The target is a DinB family protein.

Target sequence: MPIALYHIFNDMIAQAISEYEETTQQLLRLLSKFTLAQFNQVPFEGSWTAGQLAEHVLKSQSSIGELFGGGARPANRKPDEKREEIKSVFLDFTIKMQSPEFVVPSDGAKDKDTLLQQLEATRGKVTQAAAAYDYTYECIGFELPGSGPYTRIEWLYFIIYHTQRHVHQLRNIYHKLCLV

Starting minibinder: MARKLKPGVDPEEYRRDERNANIAASVYDGYKKHFPSDDPAARKLQAALTRLLEEFERKYYEQ

The two are predicted to dock like this:
């Protein structure tokens, strides 16, 4: 019984890491297609630039990524219980999203090469954390009021789906600036 | 720059608080169009995230 449960969660975690890698590589490849000028061009009224989007995703992944190596405790629930809720929050592409002002990337031109290097480094750190920590444990470094803590695997699904939503947004930016 | 950092900020304290603010903002980003909600848990979440984000801004940035 414990061995079968271990294999189920181990397979789930490995599959989630593969999806995170693929999603972040899609982001990096798409960002790399922008010239520096396009990277910093507002594509239409009310939109972020590709550079602002890259900075936003970097801050999200790097900050949540720090939870993986932080304090955690055994969960008394299914480790992935909140996955579908998290997915539904991010993957309704009919909903227009804006971040609070303090998390909006700074004004001014973004350094494309630096941001891509930082995203790649973050990708490496997130991937390596999966080999070092038990992803069925609840992270205690940040807890959602009213929902309780997320497990490491649920925070991993969070950054997967958050990044996928922003890849979708970035494709729209790319089509506006680079294919018209 | 729209935001101006206050002078004399402790770098270690700022980094820790910025990490938490970035996480809160990422959560808010996901739920933004679902707020406000009739669900009591969602209302609590919105209030807590808003307080955390506003407190971070007040502590570190001139406005």
């Amino acid at each position: 019984m414990p061995i079968a449960l271990y294999h189920i969660f181990n397979d789930m975690i490995a599959q989630a890491i593969s999806e995170y890698e693929e999603t972040t590589q899609q982001l990096l490849r798409l960002l790399s297609k922008f010239t520096l000028a396009q990277f910093n061009q507002v594509p239409f009224e009310g939109s972020w630039t590709a550079g602002q989007l890259a900075e936003h995703v970097l801050k999200s992944q790097s900050s949540i990524g720090e939870l993986f190596g932080g304090g955690a405790r055994p969960a008394n629930r299914k480790p992935d219980e909140k996955r579908e809720e998290i997915k539904s929050v991010f993957l309704d592409f009919t909903i227009k999203m804006q971040s609070p002002e303090f998390v909006v990337p700074s004004d001014g031109a973004k350094d494309k090469d630096t941001l891509l290097q930082q995203l790649e480094a973050t990708r490496g750190k997130v991937t390596q954390a999966a080999a070092a920590y038990d992803y069925t444990y609840e992270c205690i470094g940040f807890e959602l009021p009213g929902s309780g803590p997320y497990t490491r695997i649920e925070w991993l699904y969070f950054i997967i789906y958050h990044t996928q939503r922003h890849v979708h947004q970035l494709r729209n930016i790319y089509h506006k600036l680079c294919l018209v | 720059m729209a935001r101006k950092l206050k002078p004399g900020v402790d770098p270690e304290e700022y980094r820790r608080d910025e990490r938490n603010a970035n996480i809160a903002a990422s959560v808010y980003d996901g739920y933004k169009k679902h707020f406000p909600s009739d669900d009591p848990a969602a209302r609590k979440l919105q209030a807590a995230l808003t307080r955390l984000l506003e407190e971070f801004e007040r502590k570190y940035y001139e406005q």

Every structure here is predicted, and every verdict on binding is computed from those structures rather than measured.

In silico, the I23F/L45A variant's affinity drops far below that of the starting design, which remains the baseline. The binder's Ile23, in its first helix, nestles against the target's Ser63, Ile64, Leu67, Phe142 and Trp155, while its Leu45 only grazes target Pro145. The variant cannot be placed reliably on the target, perhaps because phenylalanine is too bulky for that largely hydrophobic pocket.

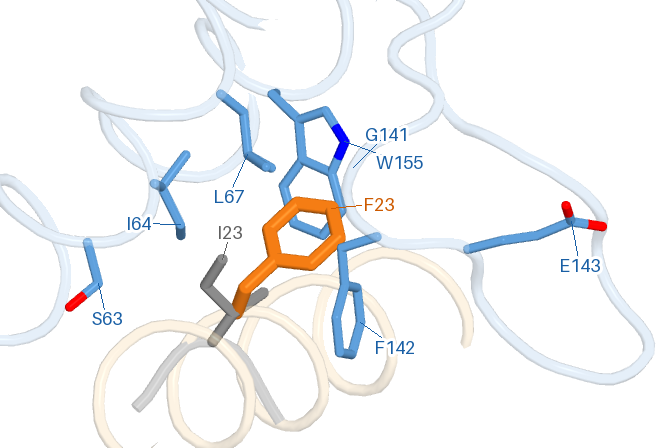
I23F overlaid on the earlier pose, with the old side chain gray, the new one orange, and target residues including Ile64, Leu67 and Trp155 blue. Only one of the repeated predictions is pictured each time, with dashes for its possible hydrogen bonds; the text counts only contacts that most of the models share.

With A21S/I23A in place, predicted binding falls sharply, and again no convincing pose emerges. The binder's Ala21 has no stable contact to lose, so suspicion rests on position 23, where alanine probably leaves the pocket underfilled.

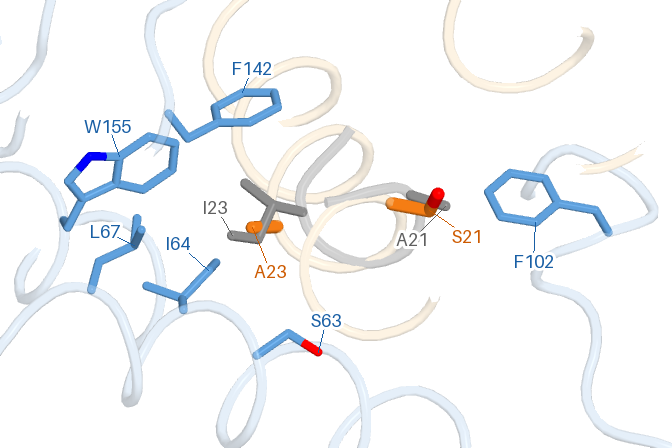
A21S/I23A overlaid on the earlier pose, with target Ile64, Leu67, Phe102 and Phe142.

After R19H/K32R, the binder is expected to bind about as before, and the baseline stands. Its His19 still lies against target Ser63 and Glu66 but lacks arginine's hydrogen bond to the Gly141 backbone. Its Arg32 keeps a hydrogen bond to the target's Gln98 backbone and adds packing on Met97 and Gln98, though near the similarly charged Arg165. Gains and losses may cancel.

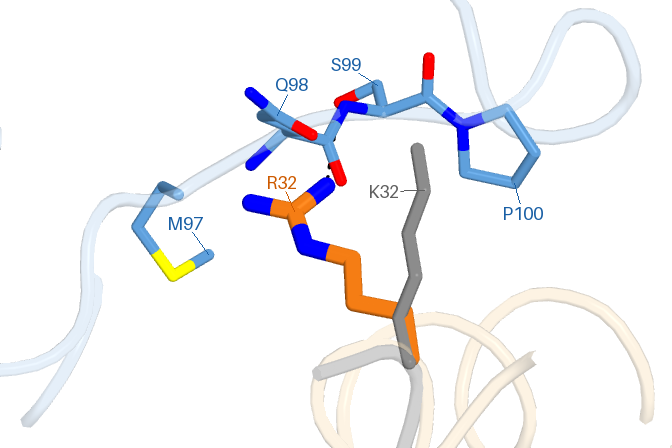
K32R beside target Met97, Gln98, Ser99 and Pro100.

The R3W/V27F variant's computed affinity improves, making it the new baseline. The binder's Trp3 reaches target Phe102, where arginine had no lasting contact. Its Phe27 keeps valine's contacts with target Leu144 and Phe158 and extends to Val89 and Phe90. The pose shifts, and binder Asp29 loses its hydrogen bonds to target His56, His162 and His166. Extra hydrophobic burial by either ring, or both, plausibly outweighs that loss.

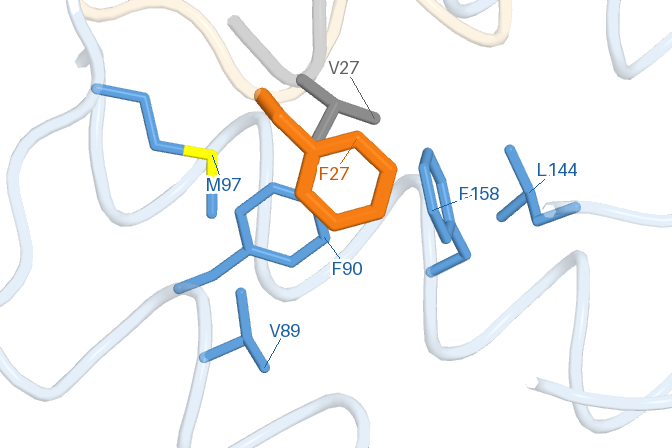
V27F among target Val89, Phe90, Leu144 and Phe158, with the old binder overlaid on the new pose.

With S26A/F56W, modelled binding falls steeply. Alanine lacks the hydroxyl through which binder Ser26 hydrogen-bonds to target Ser60, and tryptophan at binder position 56 loses phenylalanine's contact with target Phe102. The pose also shifts, taking binder Phe27 off target Phe90. Either substitution could be responsible.

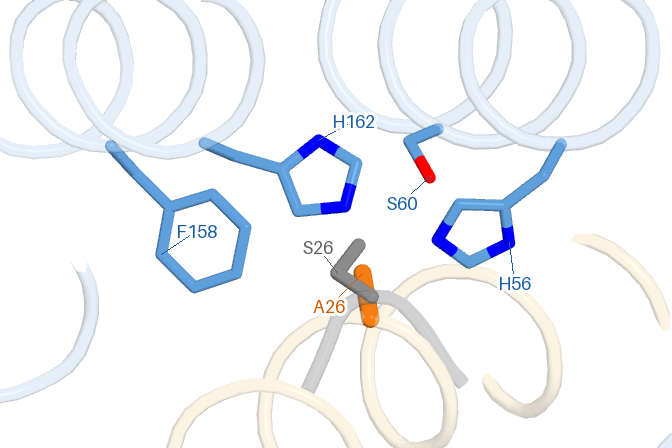
S26A near target His56, Ser60, Phe158 and His162.

After F35L/L49I, the binder is predicted to bind much more loosely. Its Phe35 rests on target Lys96 and its Leu49 on target Pro145, but neither replacement holds a contact, and the binder adopts a different pose. Both positions stay hydrophobic, which suggests that side-chain shape matters too.

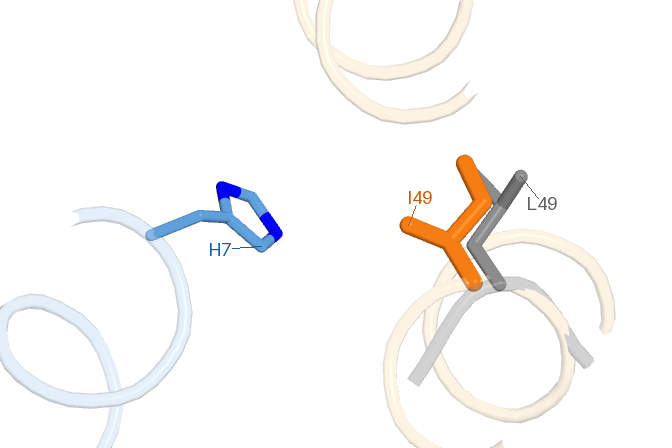
L49I and target His7, with the old binder overlaid on the new pose.

In silico, the D29I/S37E variant's affinity declines sharply. In the baseline, binder Asp29 forms a salt bridge with target Arg165 and a hydrogen bond to the Met97 backbone. Isoleucine's side chain can make neither, and it settles against target Met97, Pro100 and Val103 in a shifted pose. Binder position 37 gives up only a glancing contact with target Lys96, so the lost aspartate seems the likelier cause.

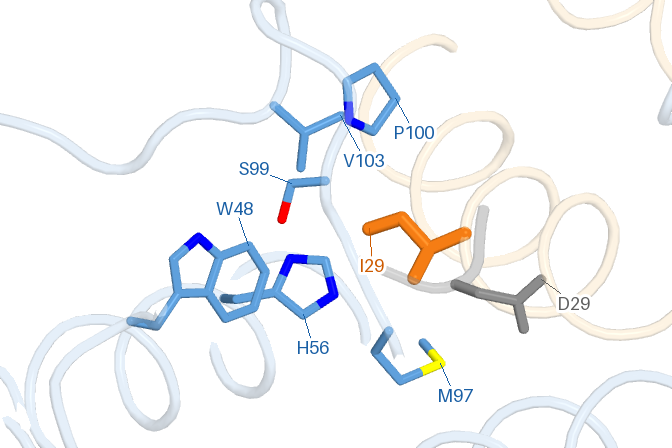
D29I near target Met97, Pro100 and Val103, with the old binder overlaid on the new pose.

With I23H/D29Q in place, predicted binding falls far below the baseline. There is no dependable pose to inspect, but the pair puts a polar ring at a position facing a greasy pocket and removes the charge that pairs with target Arg165. Both could hurt.

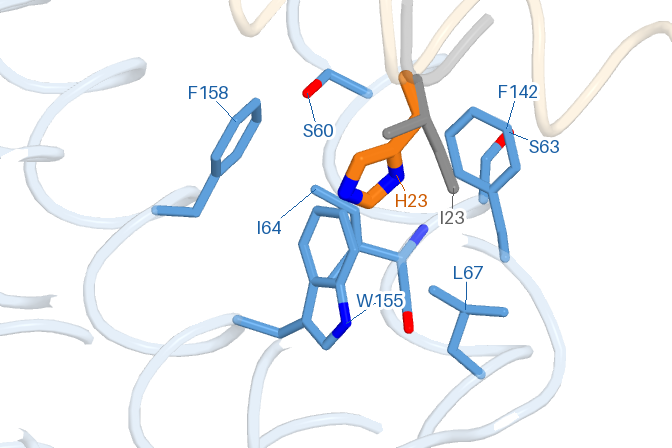
I23H overlaid on the earlier pose, among target Ile64, Leu67, Phe142 and Trp155.

After K33N/H34D, the binder is expected to bind tighter, and both substitutions carry forward. The contacts don't readily explain why. Binder Lys33 had a salt bridge with target Glu45, and binder His34 a hydrogen bond to target Gln98, yet neither replacement makes a stable contact. The loop may simply sit better, since binder Ser37 gains a backbone hydrogen bond with target Lys96. Binder Phe27 also reaches target Met97.

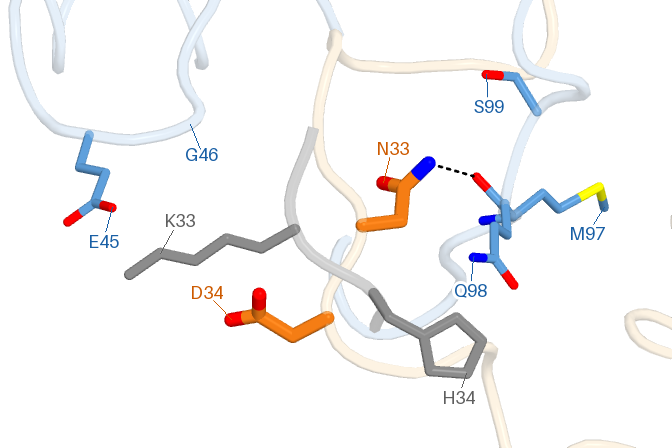
K33N/H34D with target Glu45, Gly46, Met97 and Gln98.

The N33L/A42G variant's computed affinity declines from this new baseline. Binder Leu33 and Phe35 gain contact with target Lys96, but the second helix's Gln46 and Leu53 lose their packing on target Gln98 and Pro100, respectively. Glycine, a poor helix former, may loosen that binder helix.

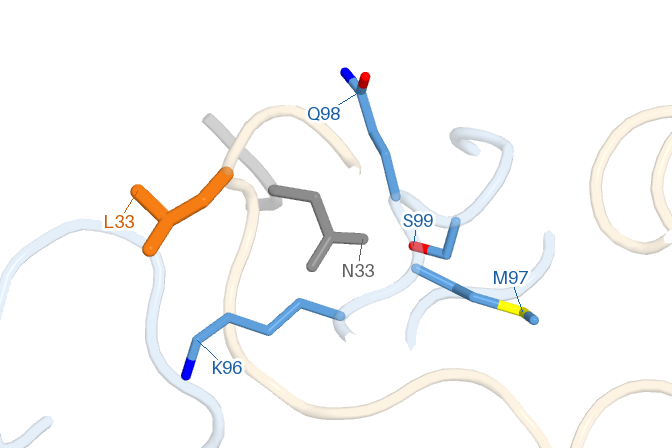
N33L beside target Lys96, Met97, Gln98 and Ser99.

With S26H/D29V, modelled binding falls heavily. Binder His26 gains contacts, hydrogen-bonding to the target backbone at His56 and Ser60 and pressing against Lys59. Binder Val29 touches target Lys96 and Arg165 but cannot form the salt bridge. The missing charge, or crowding where a small serine used to fit, may cost more than the added contacts return.

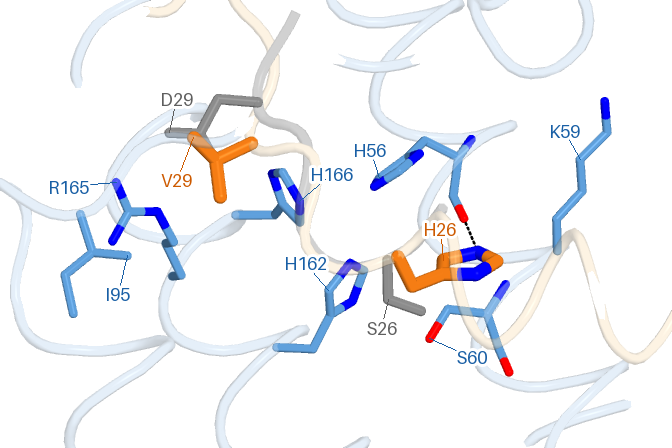
S26H/D29V with target His56, Ser60, His162 and Arg165.

After Y31N/K32R, the binder is predicted to bind tighter, and this variant becomes the baseline. Where its Tyr31 only brushed target Gly46, Asn31 lies against target Phe44 and hydrogen-bonds through its backbone to target Gln98. Binder Arg32 keeps lysine's contacts with Gly46, and neighbouring Asn33 gains a hydrogen bond to the target's Glu45 backbone. A better-seated loop is a plausible reason, though neither substitution is tested alone.

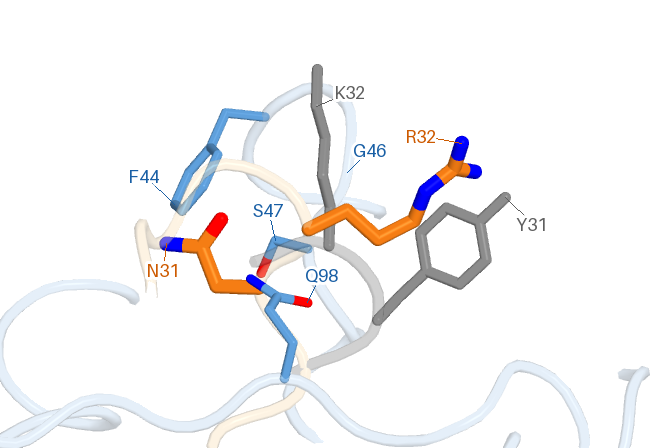
Y31N/K32R near target Phe44, Gly46 and Gln98, with the old binder overlaid on the new pose.

In silico, the D29Y/D34E variant's affinity declines. Binder Tyr29 lies against target Arg165, His166 and Gln169 but forfeits the salt bridge. In the current baseline, binder Asp34 pairs with target Lys96; glutamate preserves that pairing but loses a backbone hydrogen bond to target Gln98. The new packing apparently fails to replace these polar links.

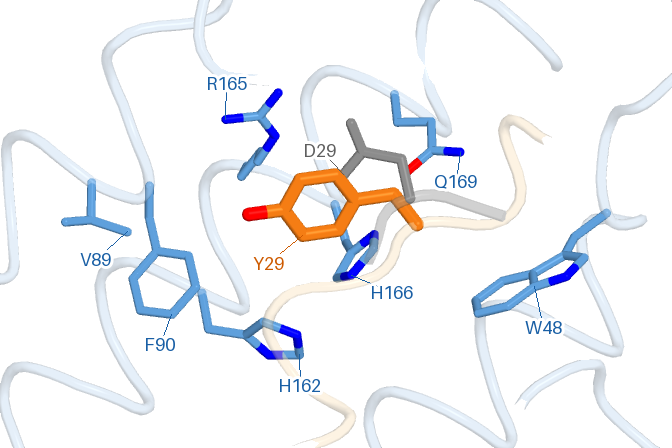
D29Y near target Trp48, Arg165, His166 and Gln169.

With Y28F/T50W in place, predicted binding stays about level, so neither is kept. Binder Phe28 retains tyrosine's contacts along target Met97 to Pro100 but loses Val103, suggesting that the hydroxyl is not essential. Binder Trp50 adds packing on the same target loop and a hydrogen bond to its Gln98 backbone, perhaps offset as binder Phe27 parts from target Met97.

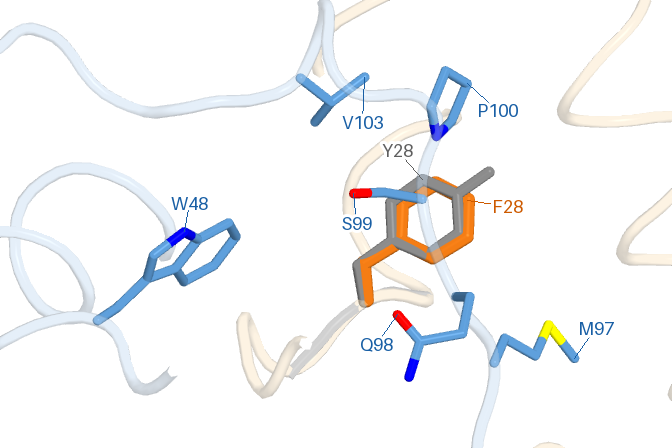
Y28F beside target Met97, Gln98, Pro100 and Val103.

After D29Y/L52N, the binder is expected to bind more loosely. Tyrosine again sacrifices the salt bridge to target Arg165, this time leaning on Lys96. In the binder's second helix, Leu52 covers target Phe142 and Pro145, whereas polar asparagine only skims Pro145. Both losses probably contribute.

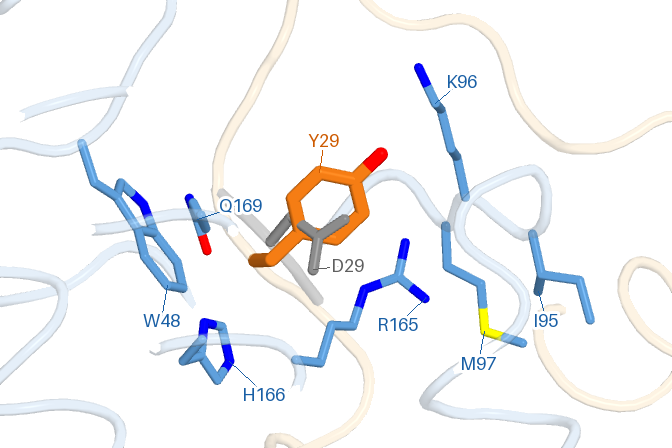
D29Y with target Lys96, Arg165 and Gln169.

The F27L/E57H variant's computed affinity declines relative to the baseline. Binder Leu27 still meets target Phe90, Leu144 and Phe158 but no longer reaches Val89 or Met97, while binder His57 keeps glutamate's contact with target Phe102. Thinner coverage of the hydrophobic patch may be the cause, though the binder's second helix also loses contacts with target Pro100.

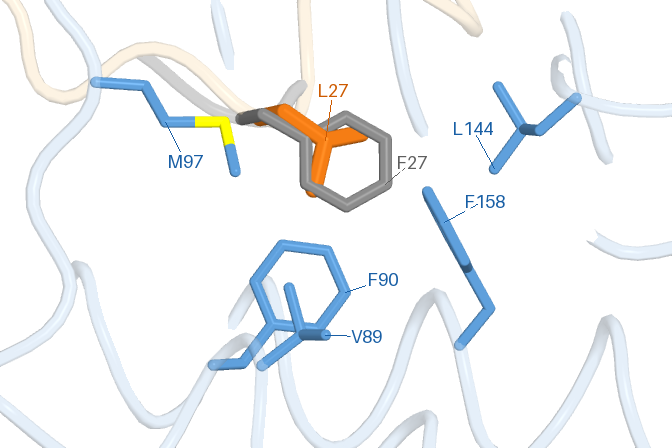
F27L among target Val89, Phe90, Met97, Leu144 and Phe158.

The best design overall carries R3W/V27F/Y31N/K32R/K33N/H34D. It has a confidently modelled interface and is predicted to bind far better than the starting design.

Final sequence: MAWKLKPGVDPEEYRRDERNANIAASFYDGNRNDFPSDDPAARKLQAALTRLLEEFERKYYEQ

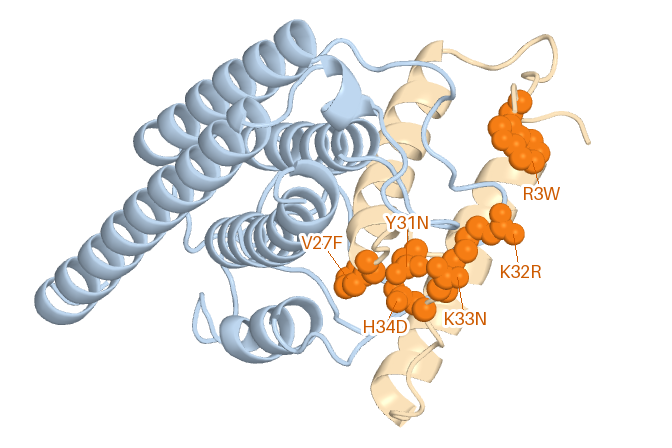
The final complex, with the target pale blue, the binder pale orange and the substituted side chains as orange spheres.

Against this target, the predictions favor a first helix with well-fitted hydrophobic side chains: isoleucine at binder position 23 for the pocket around target Ile64, Leu67 and Trp155, and phenylalanine at 27 to span target Val89, Phe90, Leu144 and Phe158. Around that core, they favor binder Trp3 and Phe56 on target Phe102, and binder Leu49 and Leu52 on target Pro145.

The preferred polar anchors are a small hydroxyl at binder position 26 for target Ser60 and a negative charge at 29 for target Arg165. In the binder's loop, an aromatic ring at 28 suits the target's Met97 to Pro100 stretch, and short polar residues at 31, 33 and 34 accompany better predicted binding.

Because the substitutions come in pairs, each single-position preference is an inference. Still, the predictions argue against resizing the binder's Ile23 or making it polar, neutralizing its Asp29, shrinking its Phe27, or trading a polar anchor for extra packing.